# Fitting a Three-Helix Minibinder to the YqcC Family Protein

The surface covered here is a groove of mixed character: loops rich in proline and aromatic side chains, a short helix beside them, and an acidic chain end. It belongs to a YqcC family protein from a Halothiobacillaceae bacterium, and the binder is a 90-residue minibinder of three helices. All structures and binding outcomes below were computed, not measured in a laboratory, so whether any design really binds is unknown.

Target sequence: MSTRDFSKPSKTQLLEQLEKIAVQMQSAGLWADEPPPERAFQSTAPFCFDTMNFEQWLQWVFLPRMKHLLHTGQMPPAGCSIAPLAEHQFTEYQTDTTALLVEITRFDQMALDYFGIEPE

Starting binder sequence: MSRREERREKRAKLAEMLRRILRSAVRMMKIDIFFLKQAGVSRKRIKRLLKSMARKTLKYLRRLAEGDEEIYRIYAKRLRRRVKRIRRRI

Backbone model:
């Protein structure tokens, strides 16, 4: 019997991880009922840093985009890597974001395996 | 700890943060371009948008560098190199 190798995460597992991020955003009080103005989505800045807060980008841009990719089976040329930005941004937050950062970090690792690893 | 050692440690932490966030930004640029192509945006317009993305990312890196011009210059040069590679693949 051969030694088992690590397998790629499944689409279902990534979708579940996105749900965990949403749950932790709600638990941390970072989930909003209303989106930013439509103009905010037209930013060319990374993470829309000039038009919205990081948690707004996470809720209204990142999560829907990743769900869309997974549901349609599309494979962009790069994996996700948002945990470093989240870690940096959350240092200034008043709420406890520890559990949220854990779930974001897990998604990053899963997405790198699922979509592929890009060398530095 | 001496003042010299404290400055070195501060610069090392700053450089590490910029390195990680630059990697994040480049990956997001690639994903943004993927969606622009999927939406049928022309190659010419995507290249124009990439120029704007690069300019705004440089602005973000300068903020993160907290006035350390040497660190900014290192990561700005790296970003420009990464953007050239992305542009070739459009």
């Amino acid at each position: 019997m051969s030694t088992r190798d690590f397998s790629k995460p499944s689409k279902t597992q990534l979708l579940e991880q996105l749900e965990k991020i949403a749950v932790q955003m709600q638990s941390a009080g970072l989930w909003a009922d209303e989106p930013p103005p439509e103009r905010a989505f037209q930013s060319t800045a990374p993470f829309c840093f000039d038009t919205m807060n990081f948690e707004q980008w996470l809720q209204w841009v990142f999560l829907p985009r990743m769900k869309h990719l997974l549901h349609t089976g599309q494979m962009p040329p790069a994996g996700c890597s948002i945990a470093p930005l989240a870690e940096h941004q959350f240092t200034e937050y008043q709420t406890d974001t520890t559990a949220l950062l854990v779930e974001i970090t897990r998604f990053d690792q899963m997405a790198l395996d699922y979509f592929g690893i890009e060398p530095e | 700890m001496s003042r010299r050692e404290e400055r070195r440690e501060k610069r090392a932490k700053l450089a590490e943060m910029l390195r990680r966030i630059l990697r994040s930004a480049v990956r997001m640029m690639k994903i943004d371009i993927f969606f622009l192509k999927q939406a049928g945006v022309s190659r010419k317009r995507i290249k124009r948008l990439l120029k704007s993305m690069a300019r705004k990312t440089l602005k973000y890196l300068r903020r993160l560098a907290e006035g350390d011009e040497e660190i900014y210059r290192i990561y700005a040069k790296r970003l420009r190199r990464r953007v050239k590679r992305i542009r070739r693949r459009i």

In the starting model, binder helix 1 ran past four target regions: the loop around Phe47, the Gln74–Ser81 loop, the helix holding Glu87 and His88, and the tail at Glu118 and Glu120. Helix 2 covered Thr44–Phe49. Each mutant below was compared with the template, meaning the best design up to that point.

## The proline-rich loop and its neighbors

The first mutant carried S24A and F34A on helix 1 and S52E on helix 2. The predicted effect was strongly negative. In the template, binder Phe34 lay against target Leu69, Gln74, Met75, Pro76 and Pro77; Ala34 held none of them. Ser24 and Ser52 also lost hydrogen bonds, to the backbone of target Ser81 and to Thr44, and the whole pose shifted. Alanine was probably too small to fill the space left by phenylalanine, though the three edits cannot be separated. The template stayed as it was.

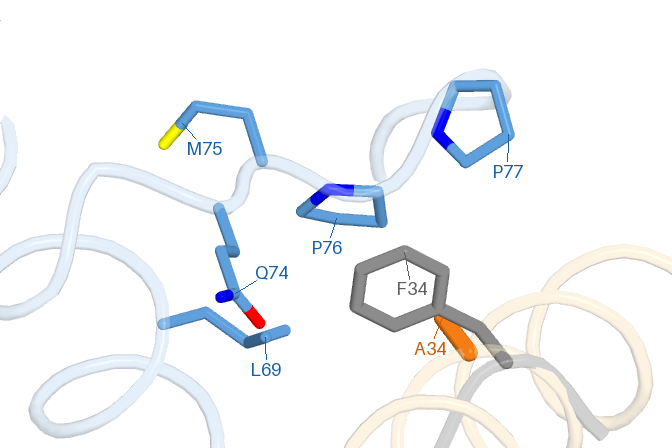
Close-up of F34A, with the old side chain in gray, the new one in orange, and target residues Leu69, Gln74, Met75, Pro76 and Pro77 in blue. The close-ups each come from a single predicted structure, whose polar contacts are dashed; the text follows the consensus of the predictions, so the two can differ.

The next mutant combined R27D on helix 1 with Y60F on helix 2. Here the predicted effect was positive, and both edits entered the template. Arg27 had paired with target Glu118 and touched Ala78 and Ser81; Asp27 instead hydrogen-bonded to the backbone of Gly79. Phe60 kept the contacts of Tyr60 with target Phe47, Phe49 and Leu85 but gave up a hydrogen bond to Gln89. A plain aromatic ring may suit that greasy patch well, but neither edit was tested alone.

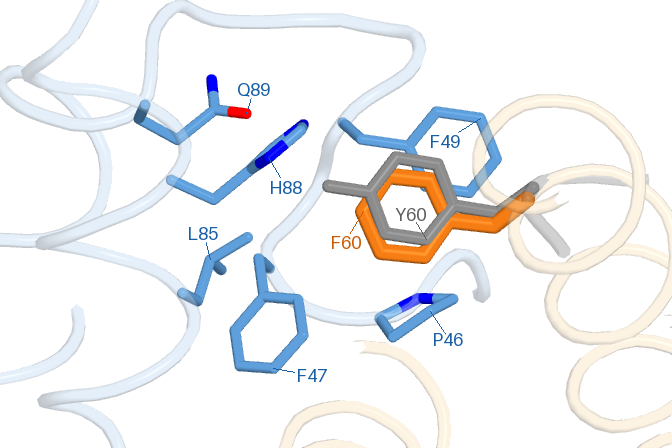
Close-up of Y60F, with target residues Pro46, Phe47, Phe49, Leu85, His88 and Gln89.

K30D, one turn along helix 1 from position 27, was then tried alone. It had a positive predicted effect and was carried forward. Lys30 had rested on target Ala78, whereas Asp30 lay against Pro77. Nearby, binder Arg23 gained a hydrogen bond to the backbone of Glu118, and Asp27 gained one to the backbone of Cys80. The contacts at position 30 do not by themselves explain the gain.

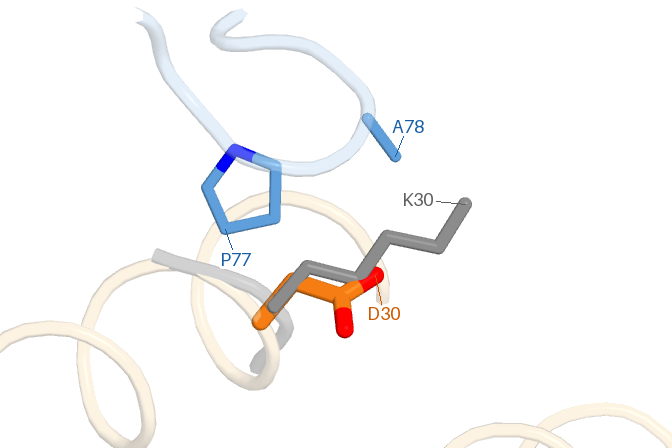
Close-up of K30D, with target residues Pro77 and Ala78.

## The pocket at Leu69 and Pro77

F34M was a single edit on helix 1. Its predicted effect was neutral, so the template did not change. Phe34 touched target Leu69, Gln74 and Pro77, and Met34 kept only Pro77. Both side chains are hydrophobic and sizable, which may be why so little was lost.

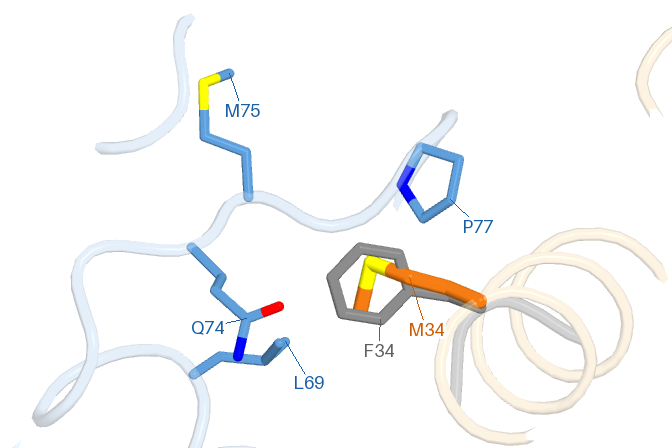
Close-up of F34M, with target residues Leu69, Gln74, Met75 and Pro77.

Another mutant paired F34Y with R20E, also on helix 1. The predicted effect was negative, and neither edit was kept. Tyr34 hydrogen-bonded to target Gln74 and touched Pro76 and Pro77, but lost Leu69. Glu20 still lay against Pro84, as Arg20 had. Position 20 is near target Glu87, so a like charge there may have hurt; the pair leaves the share of each edit open.

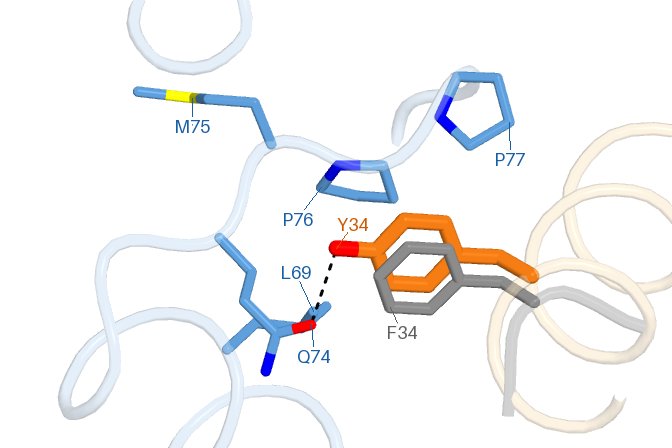
Close-up of F34Y, with target residues Leu69, Gln74, Met75, Pro76 and Pro77.

## The acidic tail

R19E changed one residue near the start of helix 1. The predicted effect was negative, and the template kept Arg19. That arginine had hydrogen-bonded to the backbone of target Glu120, while Glu19 made no lasting contact. Placing a negative charge beside an acidic tail probably brought repulsion where there had been attraction.

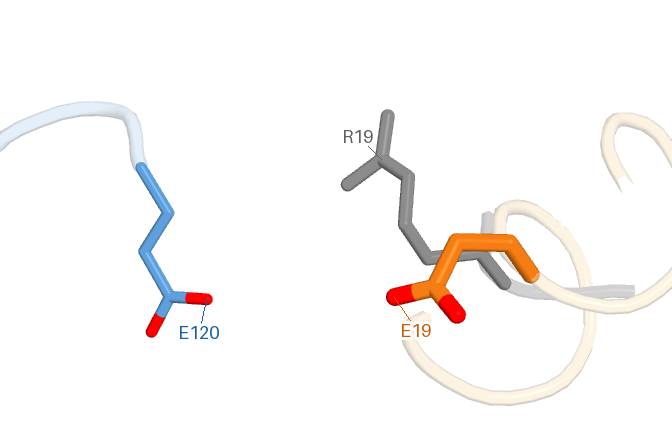
Close-up of R19E, with target residue Glu120.

Next came R19L, F35Y and Q38M together, all on helix 1. For this mutant, too, the predicted effect was negative, and the template was unchanged. Leu19 lost the hydrogen bond to Glu120. Tyr35 held the same target residues as Phe35 (Arg65, His68 and Leu69), and Met38 settled against Gln74, which Gln38 had only grazed. The loss of positive charge at position 19 is a likely contributor, but the other two edits cannot be cleared.

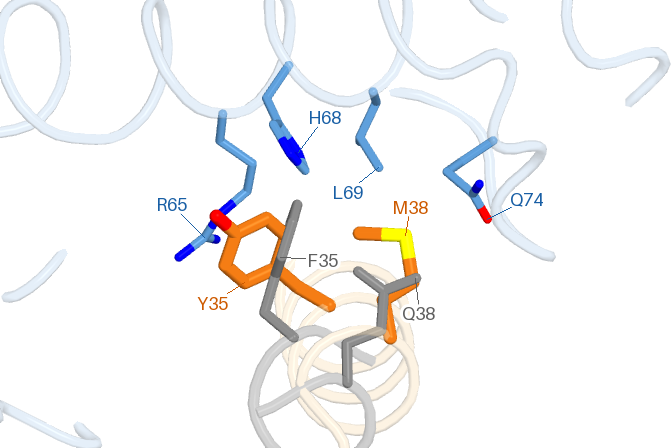
Close-up of F35Y and Q38M, with target residues Arg65, His68, Leu69 and Gln74.

The following mutant joined R23W on helix 1 to M53Q on helix 2. The predicted effect was strongly negative, leaving the template in place. Arg23 had hydrogen-bonded to the backbone of target Glu118; Trp23 merely leaned on Glu120. Gln53 made only marginal contact with Thr44 and Pro46, where Met53 had rested on Thr44. Tryptophan carries no positive charge to offer this acidic tail, a plausible part of the cost of the pair.

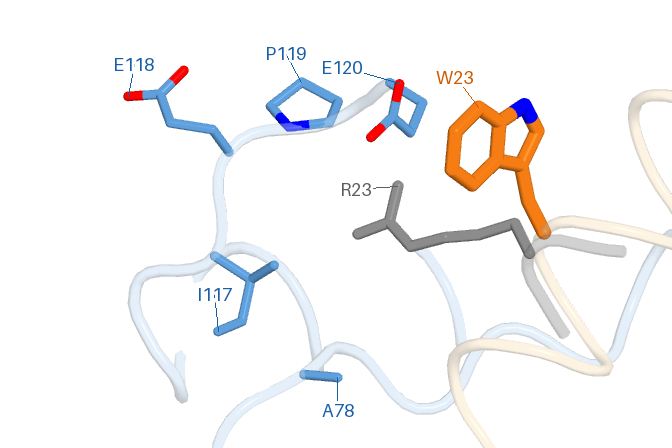
Close-up of R23W, with target residues Ala78, Ile117, Glu118, Pro119 and Glu120.

## The aromatic patch around Phe47

A25I, M28K and F35L, all on helix 1, were tested as a group. The predicted effect was strongly negative, and none was adopted. Ile25 touched target Pro46 as well as Phe47. Lys28, however, lost the contacts of Met28 with Phe62, Cys80 and Ile82, and its charge sat close to that of target Arg65. Leu35 lost His68. Repulsion between Lys28 and Arg65 may have contributed, although the three edits came together.

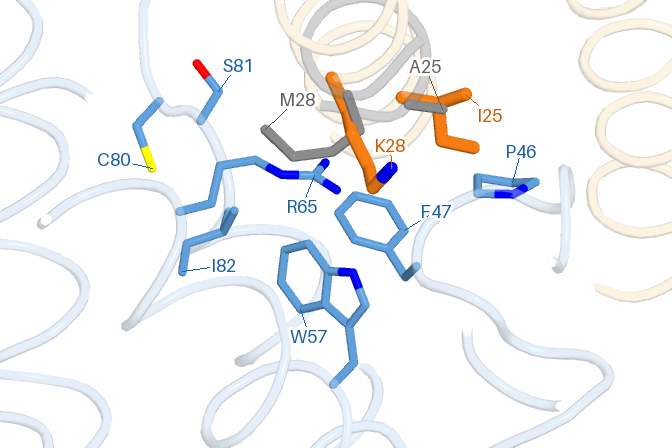
Close-up of M28K and A25I, with target residues Pro46, Phe47, Trp57, Arg65, Cys80, Ser81 and Ile82.

Another helix 1 mutant held A25F and M29I. The predicted effect was about nil, so the template stood. Phe25 reached target Pro46, Phe47, Phe49 and Leu85, where Ala25 had touched Phe47 alone, and Ile29 gained Pro46. Yet Arg23 lost its hydrogen bond to the backbone of Glu118, and Asp27 its bond to the backbone of Cys80. Those losses may have offset the new hydrophobic contact.

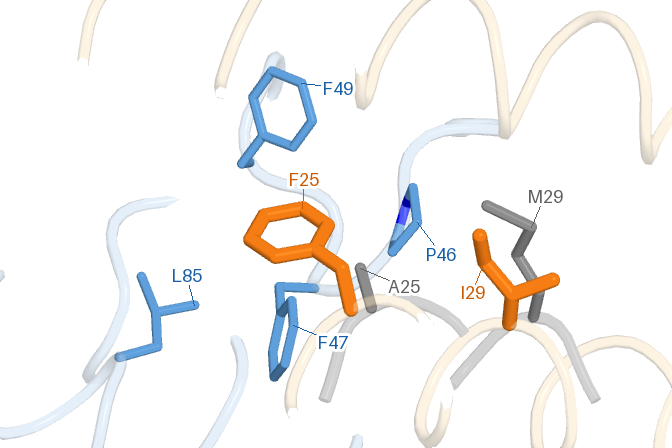
Close-up of A25F and M29I, with target residues Pro46, Phe47, Phe49 and Leu85.

D32N on helix 1 and F60W on helix 2 were then combined. The predicted effect was negative, and the template kept Asp32 and Phe60. Asp32 had formed a salt bridge with target Arg65; Asn32 hydrogen-bonded to Arg65 and to the backbone of Pro46. Trp60 kept Phe47, Phe49 and Leu85 but lost Pro46. Giving up the opposite charge facing Arg65 may have weakened the fit, though F60W could share the blame.

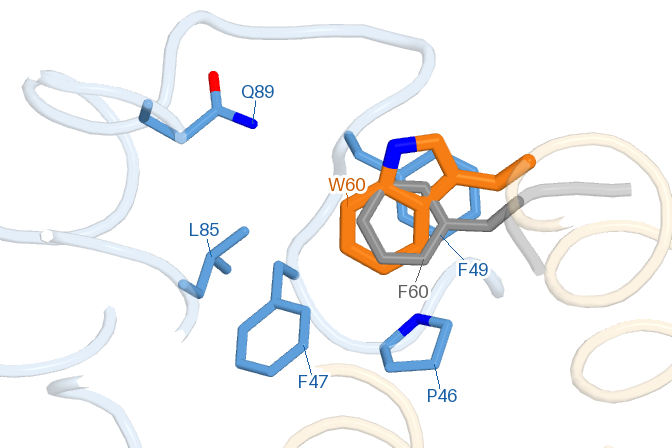
Close-up of F60W, with target residues Pro46, Phe47, Phe49, Leu85 and Gln89.

The next mutant brought together M17K, A25F and F34M, all on helix 1. The predicted effect was positive, and all three edits joined the template. Phe25 again spread over target Pro46, Phe47, Phe49 and Leu85. Met34 kept Leu69 and Pro77 but lost Gln74, and Lys17 only skimmed His88, where Met17 had rested. The broad hydrophobic contact of Phe25 is a plausible source of the gain, but this set of edits does not prove it.

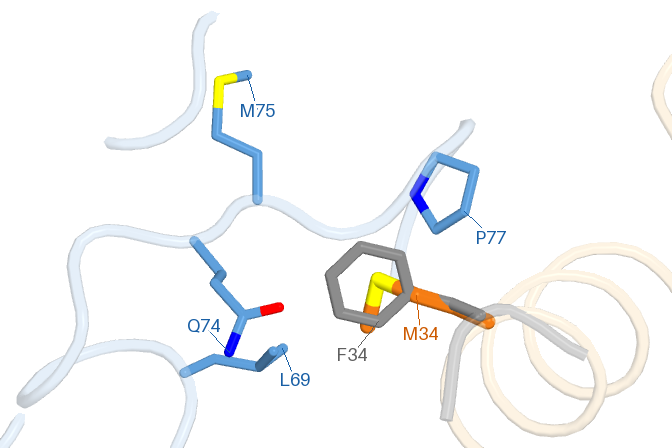
Close-up of F34M in the mutant with M17K and A25F, with target residues Leu69, Gln74, Met75 and Pro77.

## The polar contacts at Ser81, Gln74 and Asp50

S24L and Q38T on helix 1 were joined with F60T on helix 2. The predicted effect was strongly negative, and the template was retained. Ser24 had hydrogen-bonded to target Ser81, Gln38 had done so to Gln74, and Phe60 had lain against Phe49 and Leu85. The model could not place this mutant reliably, so its new contacts cannot be read and the cause remains open.

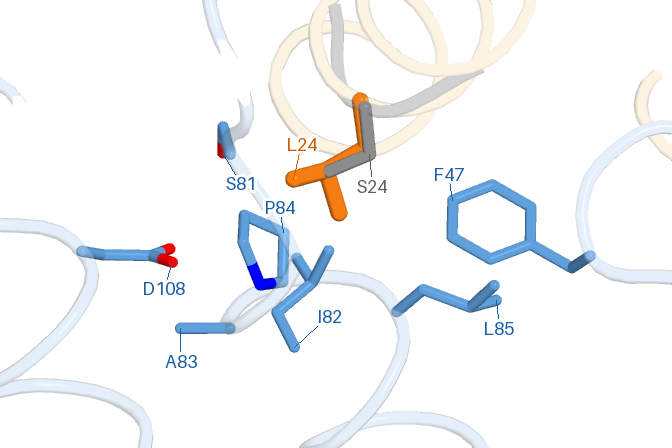
Close-up of S24L, laid onto the earlier design's pose, with target residues Phe47, Ser81, Ile82, Ala83, Pro84, Leu85 and Asp108.

R19Y and Q38N on helix 1 were tested with K56R on helix 2. The predicted effect was negative, and no edit was carried forward. Arg56 preserved the salt bridge of Lys56 with target Asp50 but lost its hydrogen bond to Thr44. Asn38 kept the bond to Gln74. Tyr19 grazed Glu120 much as Arg19 had, but without the positive charge, which may have mattered beside the acidic tail.

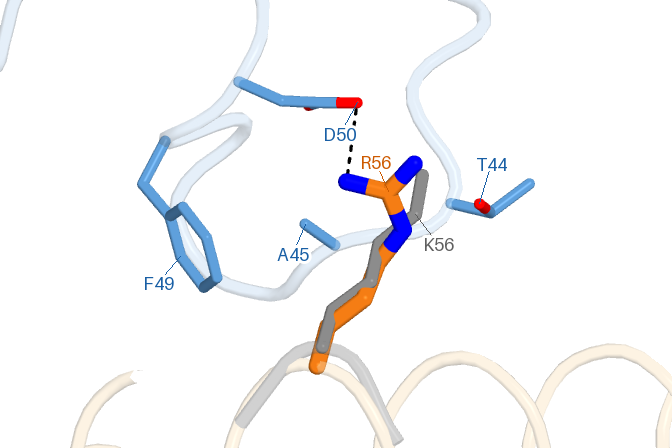
Close-up of K56R, with target residues Thr44, Ala45, Phe49 and Asp50.

## The center of helix 1

M28E on helix 1 was combined with L64V on helix 2 and Y75E on helix 3. The predicted effect was neutral, and the template was not updated. Glu28 lost target Phe62 but formed a salt bridge with Arg65. Val64 still touched His88, and position 75 met nothing on the target before or after. The new charge pair may have made up for the lost hydrophobic contact.

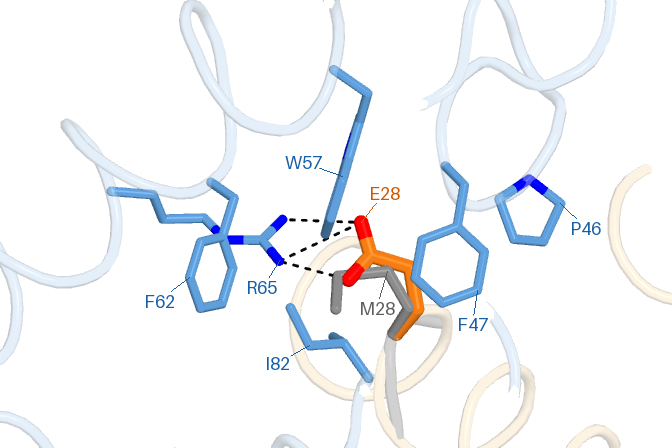
Close-up of M28E, with target residues Pro46, Phe47, Trp57, Phe62, Arg65 and Ile82.

F25E was tried alone on helix 1. The predicted effect was negative, so Phe25 stayed. Glu25 kept only target Pro46, losing Phe47, Phe49 and Leu85. A charged side chain is a poor match for such a hydrophobic patch, the likeliest reason for the decline.

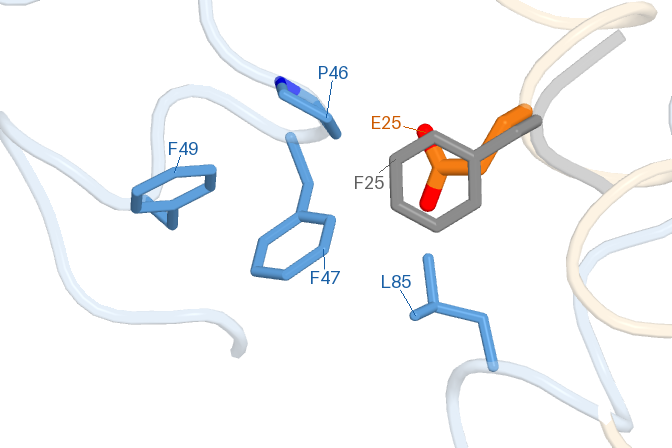
Close-up of F25E, with target residues Pro46, Phe47, Phe49 and Leu85.

## The complete interface

The best design was therefore the template that already carried M17K, A25F, R27D, K30D, F34M and Y60F. Its predicted improvement over the starting binder was large, and its modelled interface was confident.

Final binder sequence: MSRREERREKRAKLAEKLRRILRSFVDMMDIDIMFLKQAGVSRKRIKRLLKSMARKTLKFLRRLAEGDEEIYRIYAKRLRRRVKRIRRRI

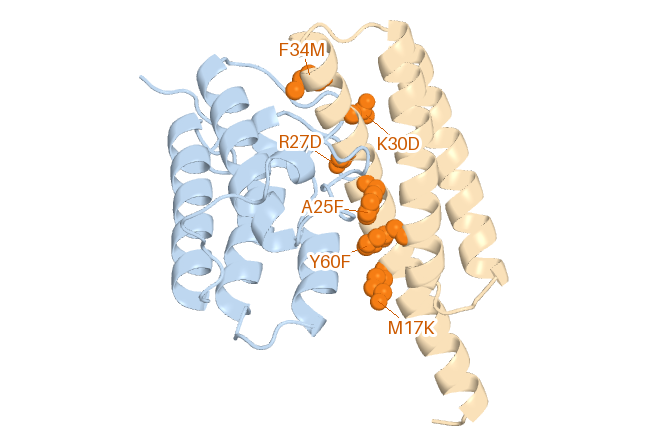
The whole final complex, with the target in pale blue, the binder in pale orange, and the side chains that differ from the start as orange spheres.

## What this target wants from a binder

The predictions favored a hydrophobic stretch on helix 1, flanked by well-placed charges.

- At position 25, phenylalanine suited target Pro46, Phe47, Phe49 and Leu85, and glutamate alone was worse.
- At position 34, phenylalanine and methionine were equivalent when swapped alone; alanine and tyrosine appeared only in losing groups.
- At position 60, phenylalanine was favored, with tryptophan and threonine found only in losing combinations.

Near the acidic tail, arginine was the safer choice at positions 19 and 23. Glutamate at 19 failed alone, while the other replacements failed in company. Aspartate at 30 helped by itself, for reasons the contacts leave unclear; aspartate at 27 arrived with a second edit. Facing target Arg65, an acid at position 32 looked worth keeping, and position 28 tolerated glutamate in a neutral group, whereas lysine there appeared in a strongly losing one.

Ser24, Gln38 and Lys56 supplied polar contacts to Ser81, Gln74 and Asp50. Every mutant that changed them did worse, but always alongside other edits, so keeping them is a cautious preference. Above all, the predictions advised against acids beside the tail, charge in the aromatic patch without a partner, and small side chains where helix 1 meets Leu69 and Pro77.